The binder covers a patch of strands and loops on a bacterial mannose-6-phosphate isomerase type II C-terminal domain-containing protein, where exposed hydrophobic side chains lie among polar and charged ones. The binder is a 120-residue nanobody, and both chains are numbered sequentially, with no antibody scheme. All structures and outcomes here are computed, and none has been measured in a lab.

Target: MIVNPNSRLSWQFHNRRKEIWRVYKNSVGIIRSMDNNQNEMEILNEGDIIKFQTEERHRLVGLSDIGVVAEIWIHTDFNNPSDEQDIVRLQDDYSRN

Starting nanobody: QVQLQESGGGLVQPGGSLRLSCAASGLTSSNYGMSWYRQAPGKERELVATTYSSTGRPQYADSVKGRFTISRDNAKNTVSLQMNSLKPEDTAVYYCNLLVVRGPSVENYWGQGTQVTVSS

Predicted complex (target, then binder):
Amino acid sequence: MIVNPNSRLSWQFHNRRKEIWRVYKNSVGIIRSMDNNQNEMEILNEGDIIKFQTEERHRLVGLSDIGVVAEIWIHTDFNNPSDEQDIVRLQDDYSRN
Amino acid sequence: QVQLQESGGGLVQPGGSLRLSCAASGLTSSNYGMSWYRQAPGKERELVATTYSSTGRPQYADSVKGRFTISRDNAKNTVSLQMNSLKPEDTAVYYCNLLVVRGPSVENYWGQGTQVTVSS
Repeated sequence: MIVNPNSRLSWQFHNRRKEIWRVYKNSVGIIRSMDNNQNEMEILNEGDIIKFQTEERHRLVGLSDIGVVAEIWIHTDFNNPSDEQDIVRLQDDYSRN
Repeated sequence: QVQLQESGGGLVQPGGSLRLSCAASGLTSSNYGMSWYRQAPGKERELVATTYSSTGRPQYADSVKGRFTISRDNAKNTVSLQMNSLKPEDTAVYYCNLLVVRGPSVENYWGQGTQVTVSS
């Protein structure tokens, strides 16, 4: 995942996967909650690792420079693995092309 | 009207030390972080040190760990970077960054930069 300065990705969650994020380049912000309320932003520095549970709302936020985050999916329903249909977007700042 | 005042750059020999300082004025929020970035000619800007992290402790780039120390004076909204055991590879323009968090959004403010040159 790549996030530009002052930009942010969708406020979203998944029902059929967990995610592990590692900050590969620069620093990024994250917002996380088990409910739909966007809590106080947390900063992740280069090399930091964070894990998101199923149904945990999360958002990647660009800070002062381009952020690069490596992402691993951990499927939680072996009979119905997570896919693009398992993205529940609650808020999005711009149109997708 | 947020403003940043940087100081402390200069020319030093390898193994020398410098202390950078950055004072923020015009802040209307207590939810902010201060950081130092650097950019060498022909390279991308990189984070050097930050006071804002998930652990509440300062974070450093691997290349400066053990040599650089960031410290913050909350009463004066000032951040300093003590740079010890300087190497030619530390030569760059150093920028103070102020990141103000406003809910799910951020505001970035940058200093003008101060040159640090490490050369014999």

At the start, the nanobody's CDR2 lies against target I43 and N45, while CDR3 reaches target N6, R8, Q38, M41, L63 and S64. Every edit is to the nanobody, and each variant is compared with the working design, the best one so far.

What does S53T+T55N+P104V do to the starting nanobody?

Result: Computed binding goes up, and this becomes the working design. In CDR3, V104 keeps proline's backbone hydrogen bond to target R8 and its contact with Q38, and trades packing on R8 for hydrophobic I31. In CDR2, T53 settles against target N45, while N55 makes no steady contact. Binder S105 loses its hydrogen bond to R8. The added packing may explain the gain, but no edit can be credited alone.

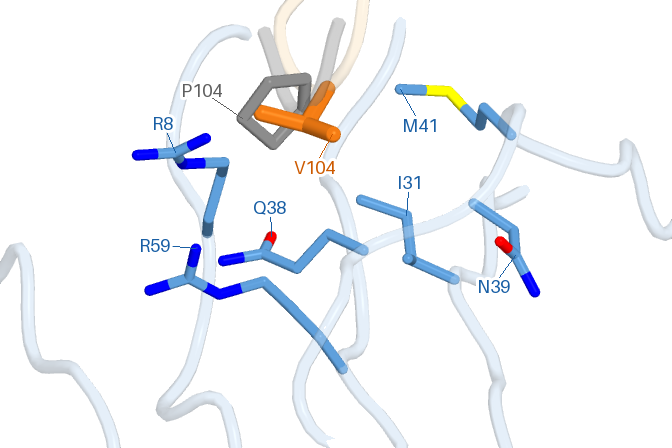
P104V beside target R8, I31 and Q38, with the old side chain gray, the new one orange and target residues blue. Here and below, any dashes link polar atoms that lie close in one sampled model; a bond that most other predictions lack is treated as absent in the text.

How does V101E+G103P+E107D, all in CDR3, fare?

Result: It scores far below the working design, with no reliable pose from which to read contacts. Binder V101 had packed on target M41, a poor partner for a charge, while G103 and E107 only grazed the target. Proline may also restrict the loop.

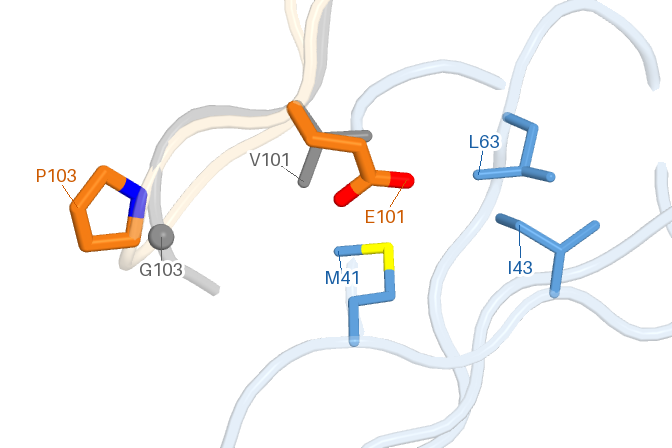
V101E and G103P laid onto the earlier design's pose, near target M41, I43 and L63.

What follows from S54N+G103I+V106Y?

Result: The variant is predicted to bind far worse, and its placement is uncertain. Binder S54 had hydrogen-bonded to target N45 and D48, and V106 had packed on M41 and L63. All three replacements are larger, so crowding is plausible.

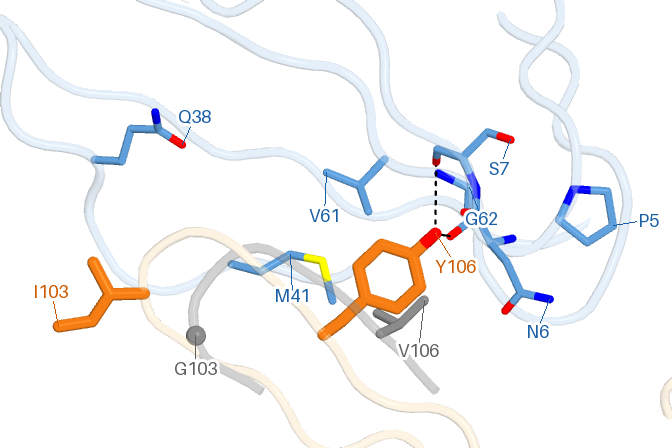
V106Y and G103I near target N6, Q38 and M41.

Does G103Q+S105R+N108I help or hurt?

Result: It is expected to help, and all three edits are carried forward. Q103 forms a backbone-to-backbone hydrogen bond with target M41, which glycine only brushed. R105 gains a salt bridge to target D93 and packs on R8 despite their like charges. I108 exchanges hydrogen bonds to target N6, L63 and S64 for packing on those residues and P5. In CDR1, binder N31 gains a hydrogen bond to target E40. Any of these could contribute.

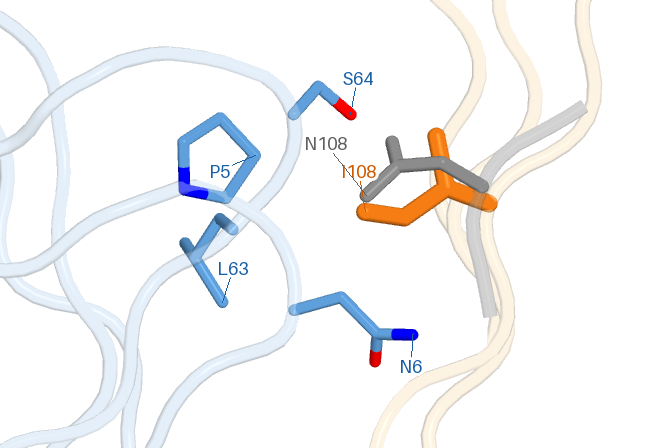
N108I among target P5, N6, L63 and S64.

What is the effect of Y52D alone, in CDR2?

Result: This edit is predicted to impair binding. The tyrosine packed on target I43, whereas aspartate only grazes N45. A short, charged side chain is probably a poor substitute for a ring covering a hydrophobic residue.

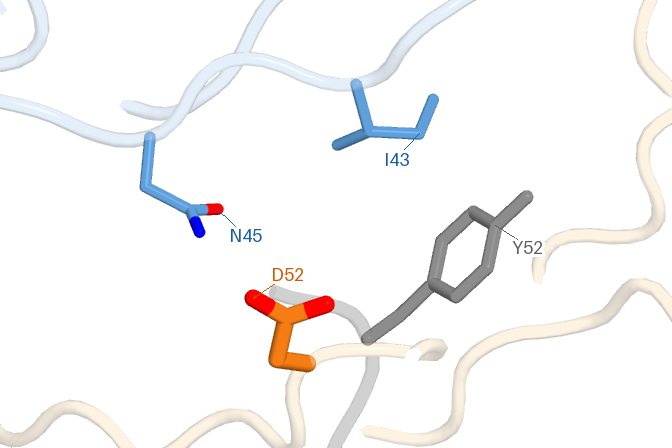
Y52D beside target I43 and N45.

Where does S54R+V101L+R105S rank?

Result: It scores below the working design. R54 rests on target L44 without serine's hydrogen bonds to N45 and D48, L101 packs on I43 instead of M41, and S105 gives up the D93 salt bridge. Binder T53 also leaves N45. These losses seem to outweigh a new hydrogen bond from binder Q103 to the backbone of target Q38.

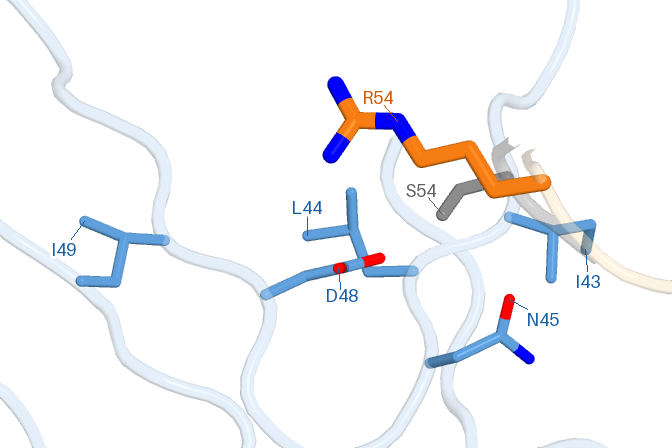
S54R near target L44, N45 and D48.

What happens with Y52M+Q59T+V101M?

Result: Computed binding goes down sharply, and no trustworthy pose emerges. The original residues packed on target I43, N45 and M41, respectively. Methionine keeps positions 52 and 101 hydrophobic, so shape may matter too, unless the shorter T59 is responsible.

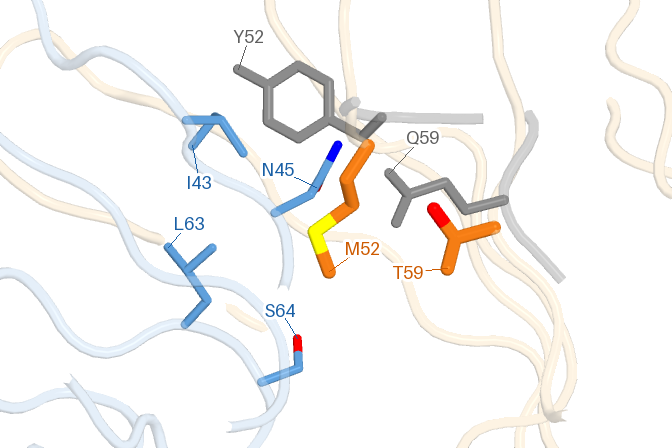
Y52M and Q59T near target I43, N45 and L63.

How does S54Y+V104R+V106D compare?

Result: It is expected to hurt badly, and the model cannot place it with confidence. Binder V104 had packed on target I31 and Q38, and V106 on N6 and M41. Charges may suit neither spot, and tyrosine could disrupt the hydrogen bonds that S54 made to target N45 and D48.

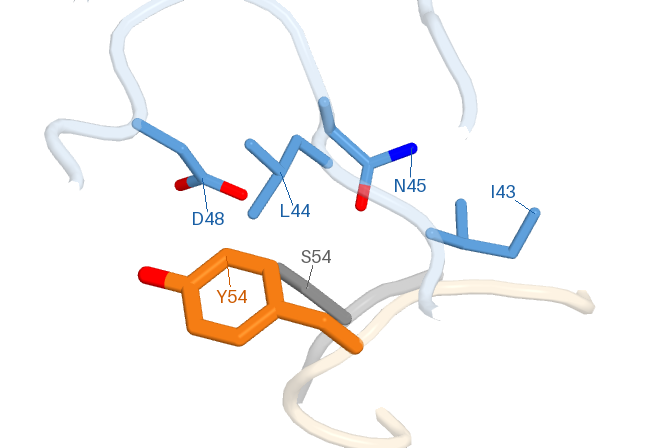
S54Y laid onto the earlier design's pose, near target I43, N45 and D48.

What about Y52D+N97E+L99M?

Result: This variant scores far below the working design and has no dependable pose. Y52D was already unfavorable alone. The larger drop suggests a further cost from replacing N97, which hydrogen-bonded to target S64, or L99, which packed on L63.

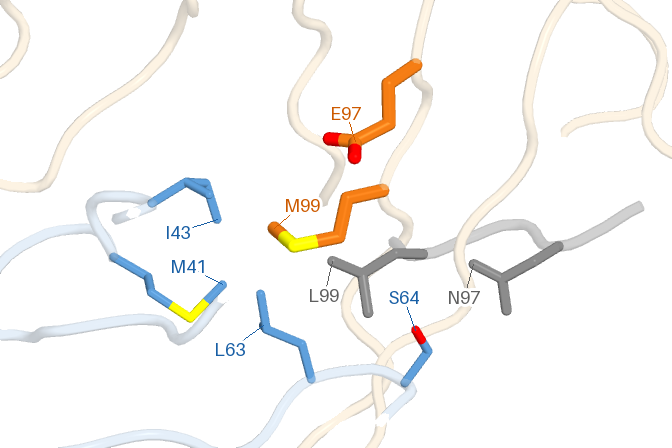
L99M and N97E near target I43, L63 and S64.

What does the single CDR2 edit G56P do?

Result: It is predicted to bind far better and becomes the working design. Neither glycine nor proline makes steady target contact, but their neighbors rearrange. Binder Y52 adds packing on target S27 and L63, and N55 gains a hydrogen bond to the backbone of I43. T53 and S54 let go of target N45, while N55 now bonds to N45 and D48. Proline restricts the backbone, so it probably favors a loop shape that fits this surface better.

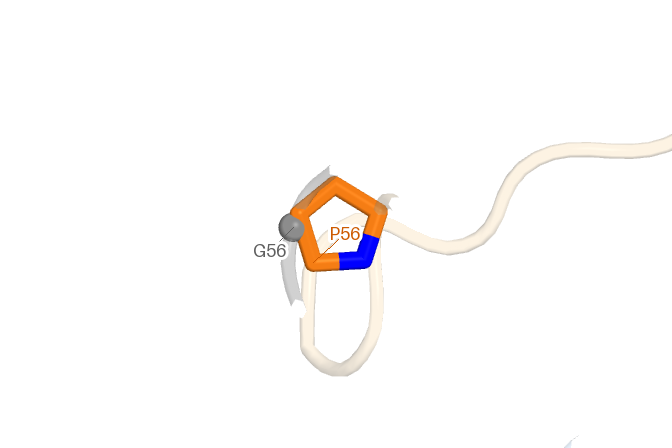
G56P, with no target residue close enough to be drawn.

Is L99F+Q103M+R105D a gain or a loss?

Result: Computed binding goes down steeply. F99 adds target I43 to its contact with L63, and M103 keeps glutamine's contacts with E40 and M41. D105 forms a salt bridge with target R8 in place of arginine's bridge to D93. Meanwhile, binder V104 loses its backbone bond to R8, and V106 and I108 come off target N6. An attractive new charge pair may thus come at the expense of the surrounding loop's fit.

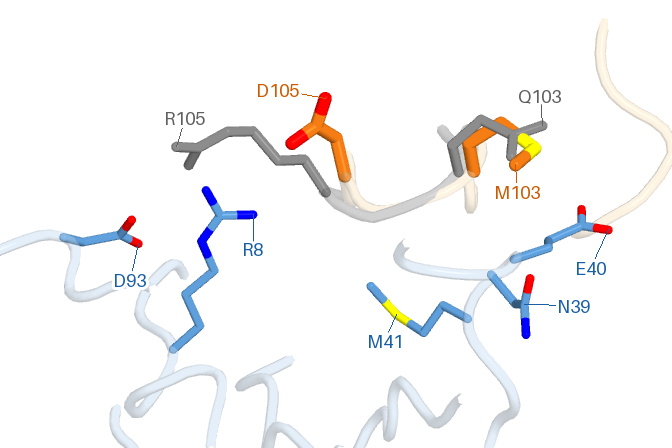
Q103M and R105D near target R8, E40, M41 and D93.

What comes of Y52E+S54Y+V104A?

Result: The variant is predicted to bind far worse, with its pose left unresolved. Glutamate replaces the ring that covered target S27, I43 and L63, and alanine offers less to I31 and Q38. Either could be costly. S54 now only skims I43, so its former hydrogen bonds cannot explain this drop.

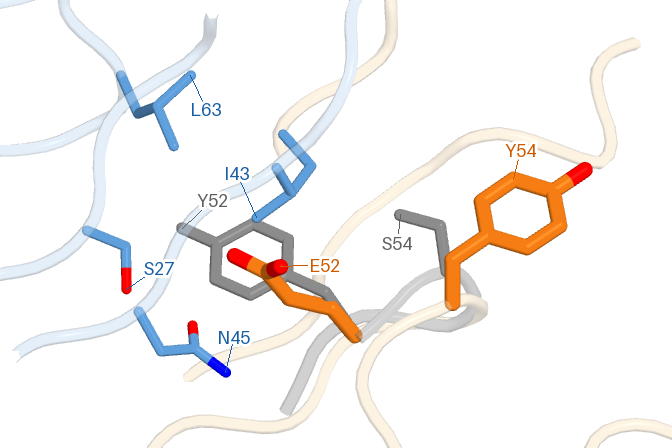
Y52E and S54Y laid onto the earlier design's pose, near target S27, I43, N45 and L63.

How does N31T+Y52L+N55E perform?

Result: It scores far below the working design and yields no credible pose. Binder N31 had bonded to target E40, Y52 had covered I43 and its neighbors, and N55 had bonded to I43, N45 and D48. Glutamate at 55 might be repelled by D48, though the three effects cannot be separated.

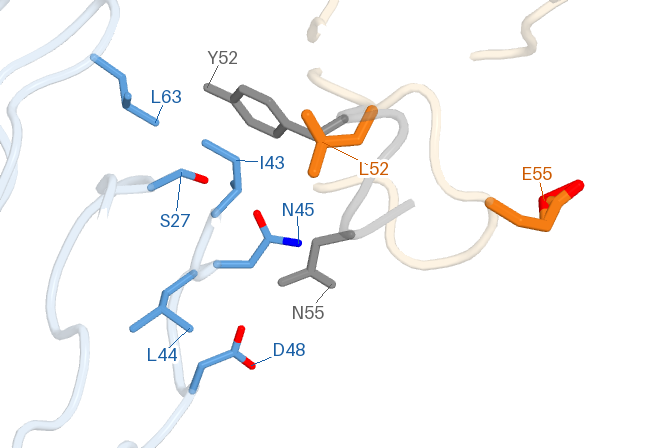
Y52L and N55E laid onto the earlier design's pose, near target I43, N45, D48 and L63.

What is predicted for N55G+V104L+I108D?

Result: These edits are expected to hurt greatly, and the binder's position becomes uncertain. Glycine has no side chain to supply N55's bonds to target N45 and D48. Leucine may fit against I31 less well than valine, and aspartate puts a charge where I108 packed on target N6.

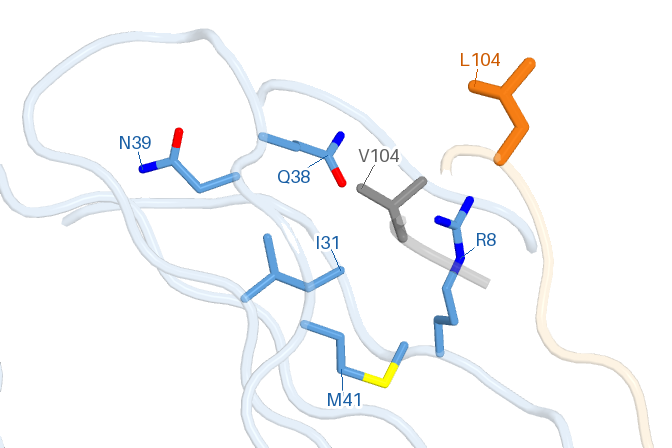
V104L laid onto the earlier design's pose, near target R8, I31 and Q38.

How do the conservative swaps Y52F+R105K+I108L turn out?

Result: Together they are predicted to impair binding. F52 retains packing on target S27, I43 and L63. K105 still lies against R8 but lacks the D93 salt bridge, and L108 touches S64 instead of N6. The missing bridge is a plausible cause, though it is not tested alone.

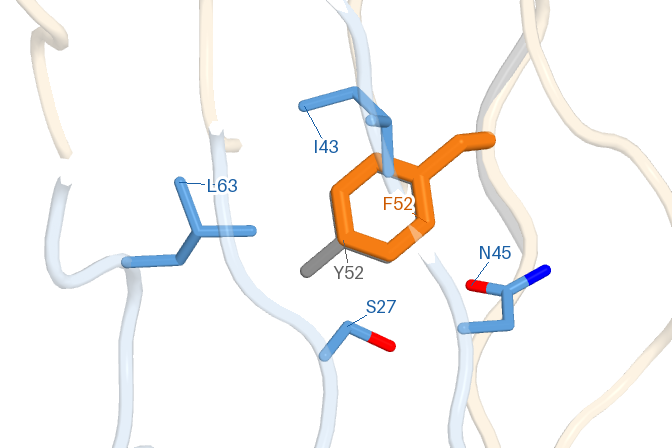
Y52F near target S27, I43, N45 and L63.

What does Y52N+L99T+R105G do?

Result: Computed binding goes down a long way, leaving no convincing pose. Smaller, more polar residues replace Y52 and L99, which both packed on target L63, and glycine cannot form a salt bridge with D93. Lost packing and lost charge pairing may both matter.

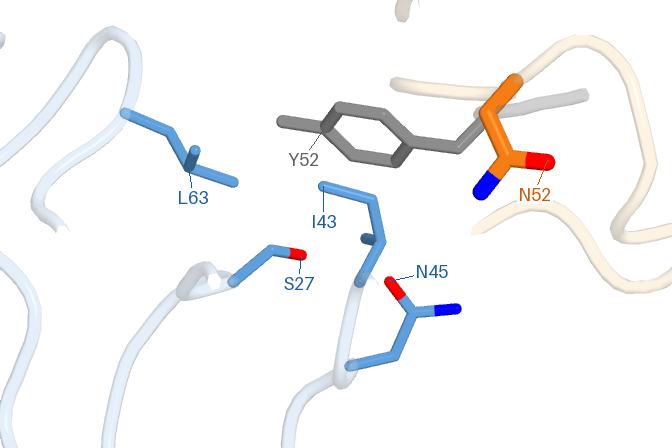
Y52N laid onto the earlier design's pose, near target S27, I43 and L63.

The best design overall carries S53T+T55N+G56P+G103Q+P104V+S105R+N108I. It scores far above the starting nanobody, and its modelled interface is confident.

Final nanobody: QVQLQESGGGLVQPGGSLRLSCAASGLTSSNYGMSWYRQAPGKERELVATTYTSNPRPQYADSVKGRFTISRDNAKNTVSLQMNSLKPEDTAVYYCNLLVVRQVRVEIYWGQGTQVTVSS

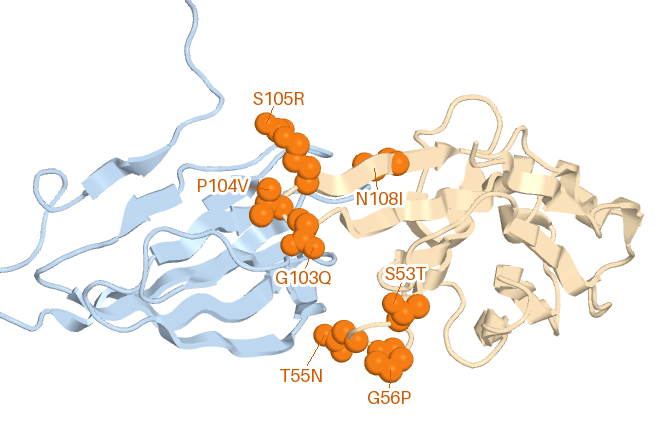
The final complex, with the target pale blue, the binder pale orange and side chains that differ from the start as orange spheres.

The predictions favor a binder that covers the target's hydrophobic residues with well-fitting side chains: an aromatic ring at 52 over I43 and L63, leucine at 99 on L63, and valines at 101 and 106 on M41 and at 104 on I31. Proline at 56 is favored, apparently for shaping CDR2. Only P56 and Y52 are supported by single edits, so the other preferences are inferred from combinations and contacts.

Around this packing, the favored design offers polar partners. Binder N55 bonds to target N45 and D48, R57 pairs with D48, and R105 pairs with D93. N31 bonds to target E40 and N97 to S64, while the backbone at 103 and 104 bonds to M41 and R8. Q59 rests on target N45 and I108 on N6.

The predictions argue against putting charges at the hydrophobic contacts, removing the ring at 52, or giving up N55's hydrogen bonds or the arginine at 105, even for a residue that pairs with target R8.